Designing an antibody against an Aquabacterium PAS domain-containing protein

The surface this antibody covers is made of strands, neighbouring loops and a short stretch of helix, with a mix of charged and nonpolar side chains. The target is a PAS domain-containing protein from Aquabacterium, possibly just one domain of it.

Target sequence: MTPPASLLPAAREIERGTILVLTLDLRQRIRYCSPAMAQATGFAPHELVREPLQRLRHPDMPMRVMRELWEALEAGVAWVAPFKLACKDGGHCWARASFAPVVDRHGGLSIVVVLTRPGAIHVRGAEALYAAMRNRTTAWLETLAAHRRELPDVLRW

Starting antibody Fv: VH: EVQLVESGGGLIQPGGSLRLSCSASEFFSLEDRLTWVRQAPGKGLEWVSIIILKAFKLYADSVKGRFSISRDDSRNTLYLQMNSLRAEDTAVYYCARRTDPDESDPDDEPKEIWGQGTMVTVSS VL: QSALTQPPSASGSPGQSVTISCTGTRSDGIDYDYLSWYQQHPGKAPKLIISEANKRPSGVPARFSGSKSGNRASLTVSGLQTEDEADYYCSSFAYNKNEHVFGTGTKVTVL

Backbone model:
Amino acid sequence: MTPPASLLPAAREIERGTILVLTLDLRQRIRYCSPAMAQATGFAPHELVREPLQRLRHPDMPMRVMRELWEALEAGVAWVAPFKLACKDGGHCWARASFAPVVDRHGGLSIVVVLTRPGAIHVRGAEALYAAMRNRTTAWLETLAAHRRELPDVLRW
Amino acid sequence: EVQLVESGGGLIQPGGSLRLSCSASEFFSLEDRLTWVRQAPGKGLEWVSIIILKAFKLYADSVKGRFSISRDDSRNTLYLQMNSLRAEDTAVYYCARRTDPDESDPDDEPKEIWGQGTMVTVSS
Amino acid sequence: QSALTQPPSASGSPGQSVTISCTGTRSDGIDYDYLSWYQQHPGKAPKLIISEANKRPSGVPARFSGSKSGNRASLTVSGLQTEDEADYYCSSFAYNKNEHVFGTGTKVTVL
């Protein structure tokens, strides 16, 4: 049963020209988030630091997309796609998310995440594609196997 | 007890190639930092190369283009392919495994294990 | 050559304290908050004794301590014992070169 739209918080938007930053360790835990990131989502900084990235993953983000993200990072490749952020009030905020591995000052590896305002066309495309992935998980897997494709272009800028 | 055992060292002429192996008694985790360090006889320690995750690799300037690090997690083994060997590559080669602490566990600490080394001698 | 310079030797009598310096240059981008110290006995592999400038792993005696100030890190061995006779190396990452580096090494002798 889906709750009526009037009971859900309104979608938030990243302001034009605003850049949100967070960093992750190799276990997907948040090391740092910029103050604007915490303000955009409603979580205080101490509520996010040391927490799993999953605190910010809206349930509408398919697990397949999250797996492809991490596979790219393990291969040393940046990943860019629309990302639906979860907000503390139960709402969401769409971002253009760029995840990239970076050698930190200690010679280890950190994941730098840069989030900016996405274009409306990319949001609409992602909403449709991600809904299809959620509603056709088996069919999606069979489609990938049949076509031997990487992620669809809407998940790449 | 976790153990690392290097193998593949030996005597080789300049210009030759060797592949070193480092076998671990426990499986590598994806987040492990796997490192080669060498020590020429009577000299100090010199970092050679590191691999993090599956494919993120760094090399010392002295070996770039000649050495290649890789890992095979199904065989629980770290490799160092050494090509175009030179006399100054003569050293004991150690492998080391470092696992960073889980920051969500305040009692966790870094773990670091070293092998006992394998000797590579490059001589004409 | 090495970005991290140590004195070649240091000595003390049993029960005394020995301090070893590890000094770099600003141009290499070394972060002394993340500097490690290693002990190496003859014929043996190195062993980590200090991480993150001043943290001591489990199993390392409390007489080993680390500190930092400016472009300098120090290892102090208090209450020196005969088994502390070994070579000691500092180690860090030189981020301007994308290289891990070891210090030049210090031989500690117990008199």
């Amino acid at each position: 049963m889906t709750p009526p739209a009037s009971l859900l918080p309104a979608a938030r938007e990243i302001e034009r020209g605003t850049i949100l930053v967070l960093t992750l360790d190799l276990r997907q835990r948040i090391r740092y988030c910029s103050p604007a990131m915490a303000q955009a989502t409603g979580f205080a900084p101490h509520e996010l630091v040391r927490e799993p990235l999953q605190r910010l993953r809206h349930p509408d983000m398919p697990m397949r997309v999250m797996r492809e993200l991490w596979e790219a990072l393990e291969a040393g490749v940046a990943w860019v796609a629309p990302f639906k952020l979860a907000c503390k009030d139960g709402g969401h905020c769409w971002a253009r998310a760029s995840f990239a591995p970076v050698v930190d000052r200690h010679g280890g590896l950190s994941i730098v995440v840069v989030l900016t305002r996405p274009g409306a066309i990319h949001v609409r495309g992602a909403e449709a594609l991600y809904a299809a992935m959620r509603n056709r998980t088996t069919a999606w897997l069979e489609t990938l196997a049949a076509h031997r494709r990487e992620l669809p272009d809407v998940l790449r800028w | 007890e976790v153990q690392l055992v290097e193998s593949g060292g030996g005597l080789i002429q300049p210009g030759g190639s060797l592949r070193l192996s480092c076998s671990a008694s426990e499986f590598f985790s994806l987040e492990d930092r796997l490192t080669w360090v060498r020590q020429a006889p009577g000299k100090g320690l010199e970092w050679v190369s590191i691999i993090i995750l599956k494919a993120f690799k760094l090399y010392a300037d002295s070996v770039k283009g000649r050495f290649s690090i890789s890992r095979d997690d199904s065989r629980n083994t770290l490799y160092l392919q050494m090509n175009s060997l030179r006399a100054e590559d003569t050293a004991v080669y150690y492998c080391a495994r470092r696992t960073d602490p889980d920051e969500s566990d305040p009692d966790d600490e870094p773990k670091e294990i070293w092998g006992q080394g394998t000797m590579v001698t490059v001589s004409s | 050559q090495s970005a991290l310079t140590q004195p070649p030797s240091a000595s003390g009598s049993p029960g005394q304290s020995v301090t070893i310096s590890c000094t770099g240059t600003r141009s290499d981008g070394i972060d002394y908050d993340y500097l490690s110290w290693y002990q190496q006995h003859p014929g043996k592999a190195p062993k980590l004794i200090i991480s993150e400038a001043n943290k001591r792993p489990s199993g390392v005696p409390a007489r080993f301590s680390g500190s930092k100030s400016g472009n300098r890190a120090s290892l102090t061995v208090s209450g020196l014992q005969t088994e502390d006779e070994a070579d000691y190396y500092c180690s860090s990452f030189a981020y301007n070169k994308n290289e891990h580096v070891f210090g030049t090494g210090t031989k500690v002798t117990v008199l």

Residues are numbered sequentially along each chain, not by an antibody scheme. Every structure and outcome here is computed, and none has been confirmed by experiment. Each step is compared with the current lead, initially the starting design.

1. Light-chain Tyr95 rests against target Arg105, while light-chain Asn98 grazes target Val103. Is any binding penalty predicted from Tyr95His/Asn98Leu? None, and no bonus either, so the current lead stays. Leu98 packs on Val103, but the smaller His95 only brushes target Asp104 and Arg105. The gain and loss may cancel.

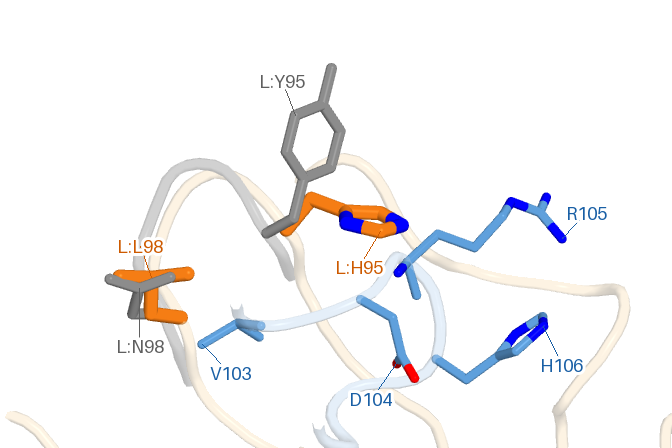
Light-chain Tyr95His/Asn98Leu beside target Val103, Asp104, Arg105 and His106, with old side chains gray, new ones orange and target residues blue. The close-ups each come from a single predicted structure, whose polar contacts are dashed; the text follows the consensus of the predictions, so the two can differ.

2. Heavy-chain Ala55 touches target Ala75, and heavy-chain Ser104 touches target Arg29. Up, down or flat: predicted binding after Ala55Gly/Ser104Asp? Up, and this becomes the current lead. Gly55 makes a backbone-to-backbone hydrogen bond with target Glu74, and Asp104 forms salt bridges with target Arg29, Arg31 and Arg50, though two backbone hydrogen bonds to target Arg27 are lost. An acid suits that arginine cluster, and glycine may let its loop settle closer, so either change could be responsible.

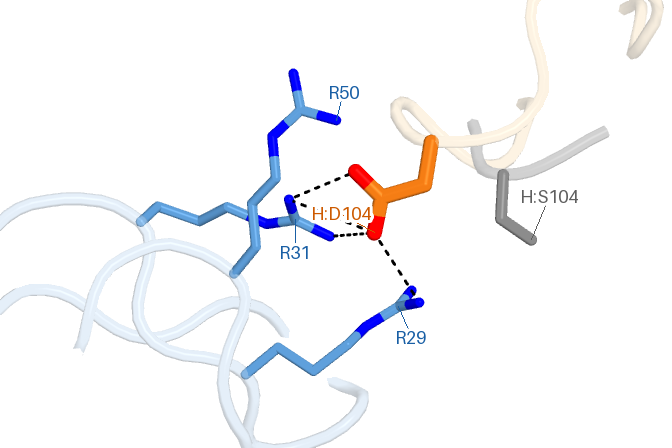
Heavy-chain Ser104Asp with target Arg29, Arg31 and Arg50, the old binder laid onto the new pose.

3. Heavy-chain Glu31 packs on target Leu26 and pairs with target Arg27, while heavy-chain Lys54 pairs with target Glu74. How would you describe the modelled impact of Glu31Arg/Lys54Arg on binding? Positive, most likely, and both changes are carried forward. Arg54 keeps the lysine's salt bridge, packing and backbone hydrogen bond. Heavy-chain Arg31 lies against Leu26 and Arg27, trading a salt bridge for neighbouring like charges. Extra packing may compensate, but the contacts do not clearly explain the gain.

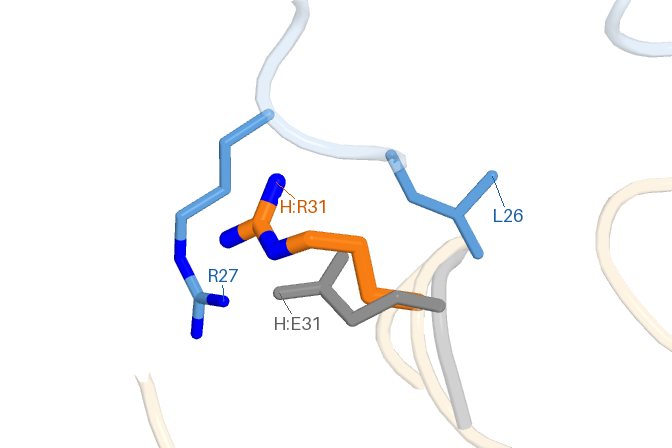
Heavy-chain Glu31Arg beside target Leu26 and Arg27.

4. Heavy-chain Arg54 holds target Glu74, and light-chain Gly29 just reaches target Arg105. Is any binding penalty predicted from heavy-chain Arg54His with light-chain Gly29Arg? Yes, a large one, and the current lead stands. No reliable bound structure emerges, so new contacts are unknown. The shorter, mostly neutral histidine may forfeit the salt bridge, while the added arginine may crowd or repel Arg105.

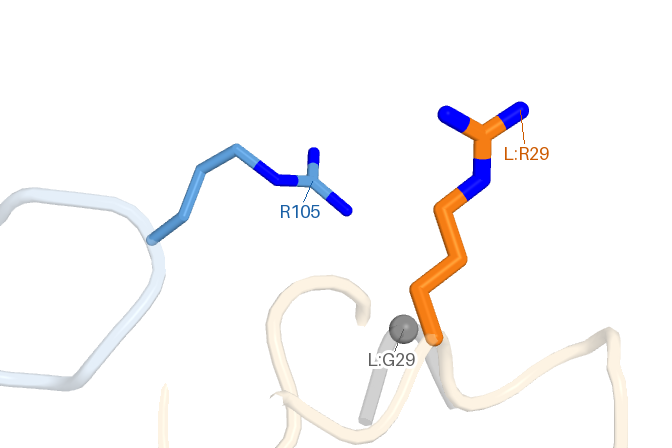
Light-chain Gly29Arg near target Arg105, the variant laid onto the earlier design's pose.

5. Heavy-chain Arg31 lies on target Leu26 and Arg27, and light-chain Phe93 covers target Val103, His106 and Gly107. Up, down or flat: predicted binding after heavy-chain Arg31Tyr with light-chain Phe93Asp? Far down, so neither is kept. The antibody cannot be placed with confidence. Putting a charge where an aromatic ring packed is plausibly costly, though the tyrosine may also fit poorly.

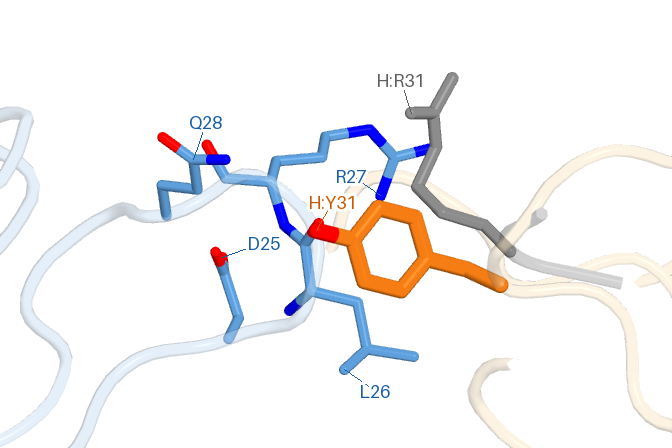
Heavy-chain Arg31Tyr near target Asp25, Leu26, Arg27 and Gln28, the variant laid onto the earlier design's pose.

6. Heavy-chain Asp104 engages three target arginines, and light-chain Phe93 sits on target Val103, His106 and Gly107. How would you describe the modelled impact of heavy-chain Asp104Tyr with light-chain Phe93Asp on binding? Strongly negative, most likely, and the pair is dropped. Again the binding mode is uncertain. Phe93Asp is a suspect in both this step and the previous one, but tyrosine also removes the charge that matched the arginines.

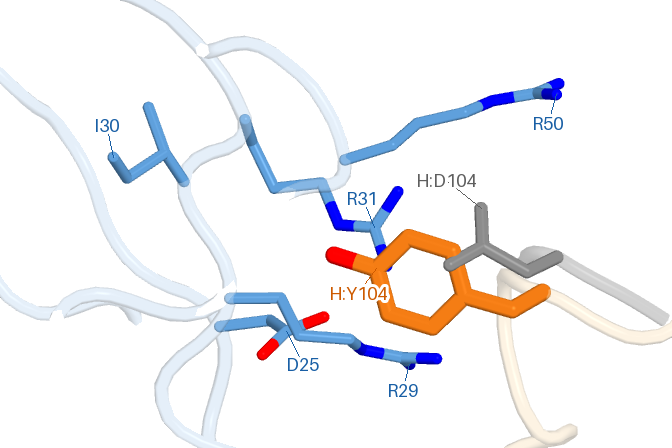
Heavy-chain Asp104Tyr near target Arg29, Arg31 and Arg50, the variant laid onto the earlier design's pose.

7. Heavy-chain Leu53 nestles against target Leu26, Glu74 and Leu109, while heavy-chain Gly55 bonds to the Glu74 backbone. Is any binding penalty predicted from Leu53Ile/Gly55Ala? Yes, a severe one, leaving the current lead in place. There is no trustworthy complex to inspect. The starting design accommodated Ala55, which casts some suspicion on isoleucine, whose branch near the backbone may not fit here.

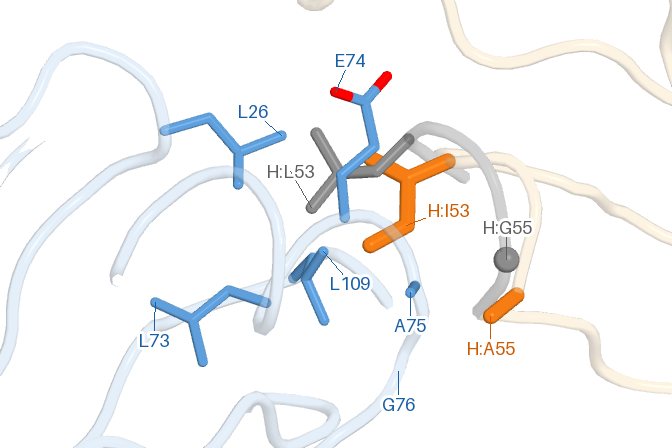
Heavy-chain Leu53Ile/Gly55Ala with target Leu26, Glu74, Ala75 and Leu109.

8. Heavy-chain Arg54 pairs with target Glu74, and heavy-chain Asp102 touches target Arg27 and pairs with target Arg29. Up, down or flat: predicted binding after Arg54Gln/Asp102Glu? Sharply down, and both are discarded. No dependable pose is found. As in step 4, position 54 loses its positive charge, a plausible cause, although the longer acid at 102 could also disturb its loop.

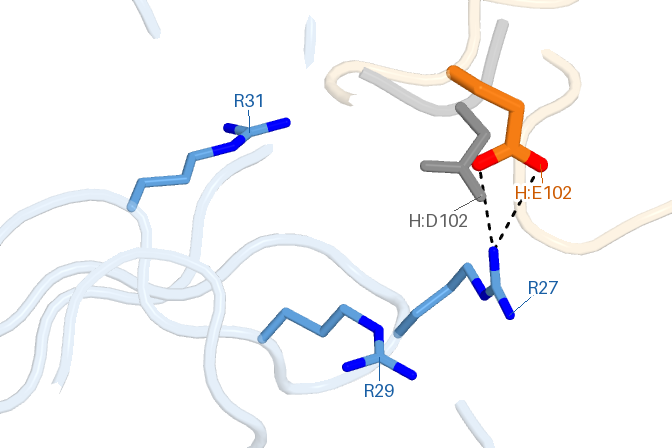
Heavy-chain Asp102Glu with target Arg27, Arg29 and Arg31.

9. Heavy-chain Leu30 leans on target Glu74, and light-chain His100 on target Gly107. How would you describe the modelled impact of heavy-chain Leu30Phe with light-chain His100Lys on binding? Very negative, most likely, so the current lead holds. Phe30 hardly meets Glu74, and Lys100 finds no stable partner. Despite a few new contacts elsewhere, salt bridges from heavy-chain Asp102 to target Arg29 and heavy-chain Asp104 to target Arg31 disappear, suggesting that the interface shifts.

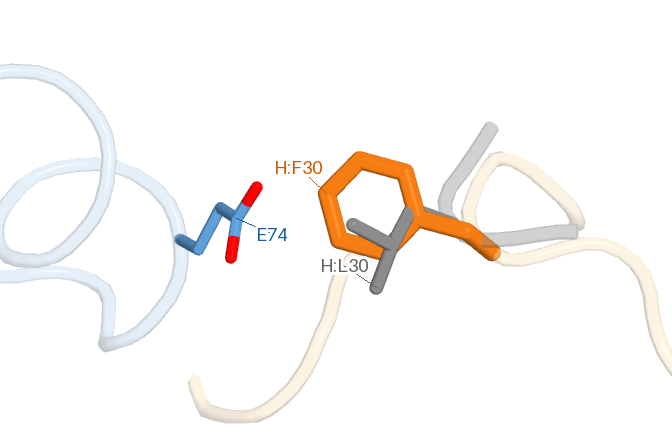
Heavy-chain Leu30Phe beside target Glu74.

10. Heavy-chain Arg31 contacts target Leu26 and Arg27, and light-chain Tyr34 contacts target His106. Is any binding penalty predicted from heavy-chain Arg31Gly with light-chain Tyr34Pro? Yes, a clear one, and neither is kept. Pro34 still touches His106, but Gly31 only skims Leu26. Lost packing may outweigh any relief from charge repulsion, and proline could strain its loop.

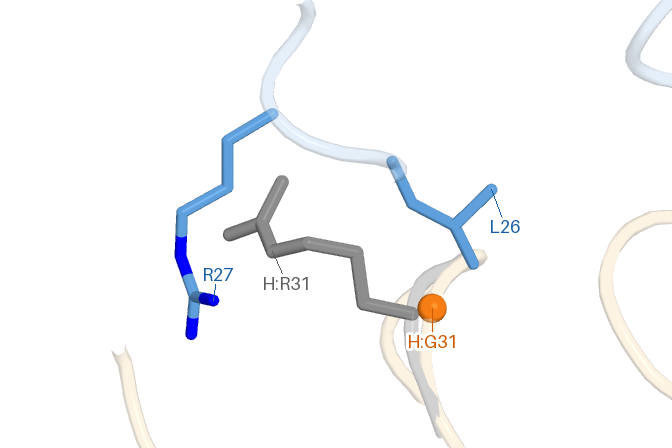
Heavy-chain Arg31Gly beside target Leu26 and Arg27.

11. Heavy-chain Pro101 grazes target Arg27, and light-chain Asn98 has no lasting contact. Up, down or flat: predicted binding after heavy-chain Pro101Glu with light-chain Asn98Lys? Up, making this the current lead. The backbones of heavy-chain Glu101 and Asp100 now hydrogen-bond to Arg27, while Lys98 and heavy-chain Leu58 pack on target Val103. A more flexible, more acidic loop may suit the arginines. Lys98 may contribute too, although similar packing by leucine brought no net gain in step 1.

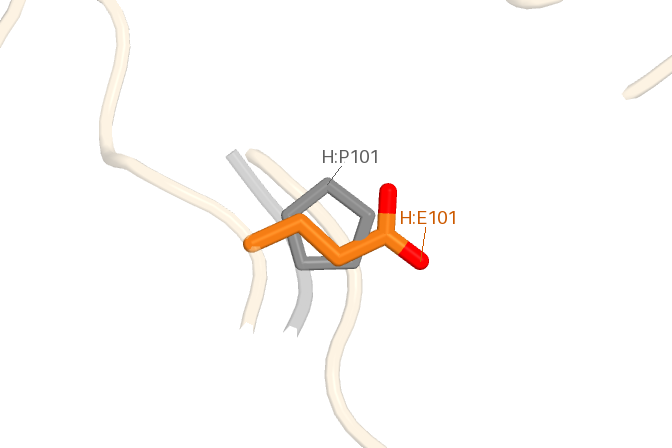
Heavy-chain Pro101Glu, with no target residue close enough to be drawn.

12. Heavy-chain Glu103 forms a salt bridge with target Arg31, while light-chain Lys97 has no steady partner. How would you describe the modelled impact of heavy-chain Glu103Asp with light-chain Lys97Ile on binding? Negligible, most likely, so the current lead remains. The shorter Asp103 loses the bridge and just brushes target Arg29, and Ile97 makes no lasting contact either. That bridge may be dispensable because heavy-chain Asp104 also pairs with target Arg31.

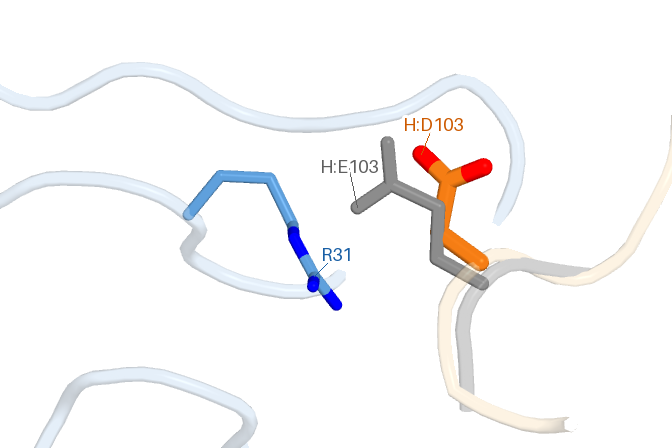
Heavy-chain Glu103Asp near target Arg31.

13. Heavy-chain Ile52 packs on target Gly108 and Leu109, and the backbone of heavy-chain Glu101 bonds to target Arg27. Is any binding penalty predicted from Ile52Val/Glu101Asp? Yes, a distinct one, and the pair is set aside. Asp101 keeps the hydrogen bond, but Val52 reaches only Leu109. Heavy-chain Glu103 also loses its salt bridge, and light-chain Tyr95 leaves target Val103. The shorter side chains probably loosen the fit.

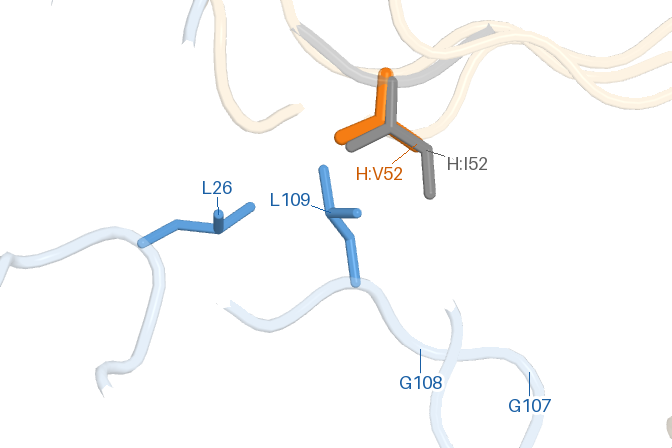
Heavy-chain Ile52Val with target Leu26, Gly107, Gly108 and Leu109.

14. Heavy-chain Arg31 rests on target Leu26 and Arg27, and heavy-chain Asp104 bridges target Arg29 and Arg31. Up, down or flat: predicted binding after Arg31Glu/Asp104Ser? Far down, so these two starting residues are not restored. Glu31 regains its salt bridge with Arg27, but Ser104 holds nothing steadily, and heavy-chain Asp100 loses its bonds to Arg27. Losing the acid at 104 probably hurts, and Glu31 may compete with Asp100 for Arg27.

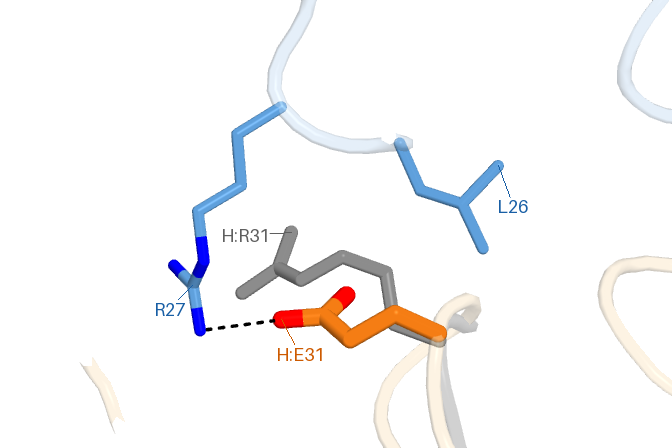
Heavy-chain Arg31Glu beside target Leu26 and Arg27.

The best design comes from step 11, with a confidently modelled interface and far better predicted binding than the start. It carries heavy-chain Glu31Arg/Lys54Arg/Ala55Gly/Pro101Glu/Ser104Asp and light-chain Asn98Lys.

Final sequence: VH: EVQLVESGGGLIQPGGSLRLSCSASEFFSLRDRLTWVRQAPGKGLEWVSIIILRGFKLYADSVKGRFSISRDDSRNTLYLQMNSLRAEDTAVYYCARRTDEDEDDPDDEPKEIWGQGTMVTVSS VL: QSALTQPPSASGSPGQSVTISCTGTRSDGIDYDYLSWYQQHPGKAPKLIISEANKRPSGVPARFSGSKSGNRASLTVSGLQTEDEADYYCSSFAYNKKEHVFGTGTKVTVL

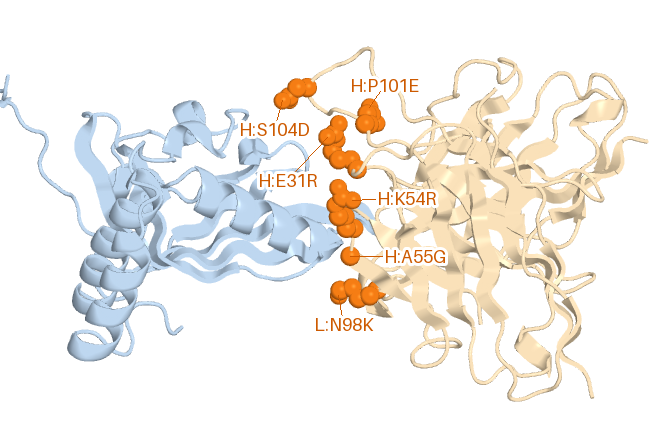
The whole final complex, with the target pale blue, the binder pale orange and side chains that differ from the start as orange spheres.

So what does this target want from a binder? Changes came in pairs, so single-position preferences are inferences. The predictions favor an acidic heavy-chain loop at 100 to 104 facing target Arg27, Arg29 and Arg31, notably aspartate at 104, with either acid tolerated at 103. At target Glu74, they favor a positive side chain at heavy-chain 54, flanked by Leu53 and Gly55. Long heavy-chain Arg31 is favored over target Leu26, despite the like charge nearby.

The target's stretch from Val103 to Leu109 is best covered by nonpolar and ring-shaped side chains: heavy-chain Ile52, Leu53, Phe56 and Leu58, and light-chain Tyr34, Phe93, Tyr95 and His100. The predictions weigh against an acid at light-chain 93, losing the charge at heavy-chain 54 or 104, and shrinking or reshaping the closely packed residues, even by swaps as mild as leucine to isoleucine.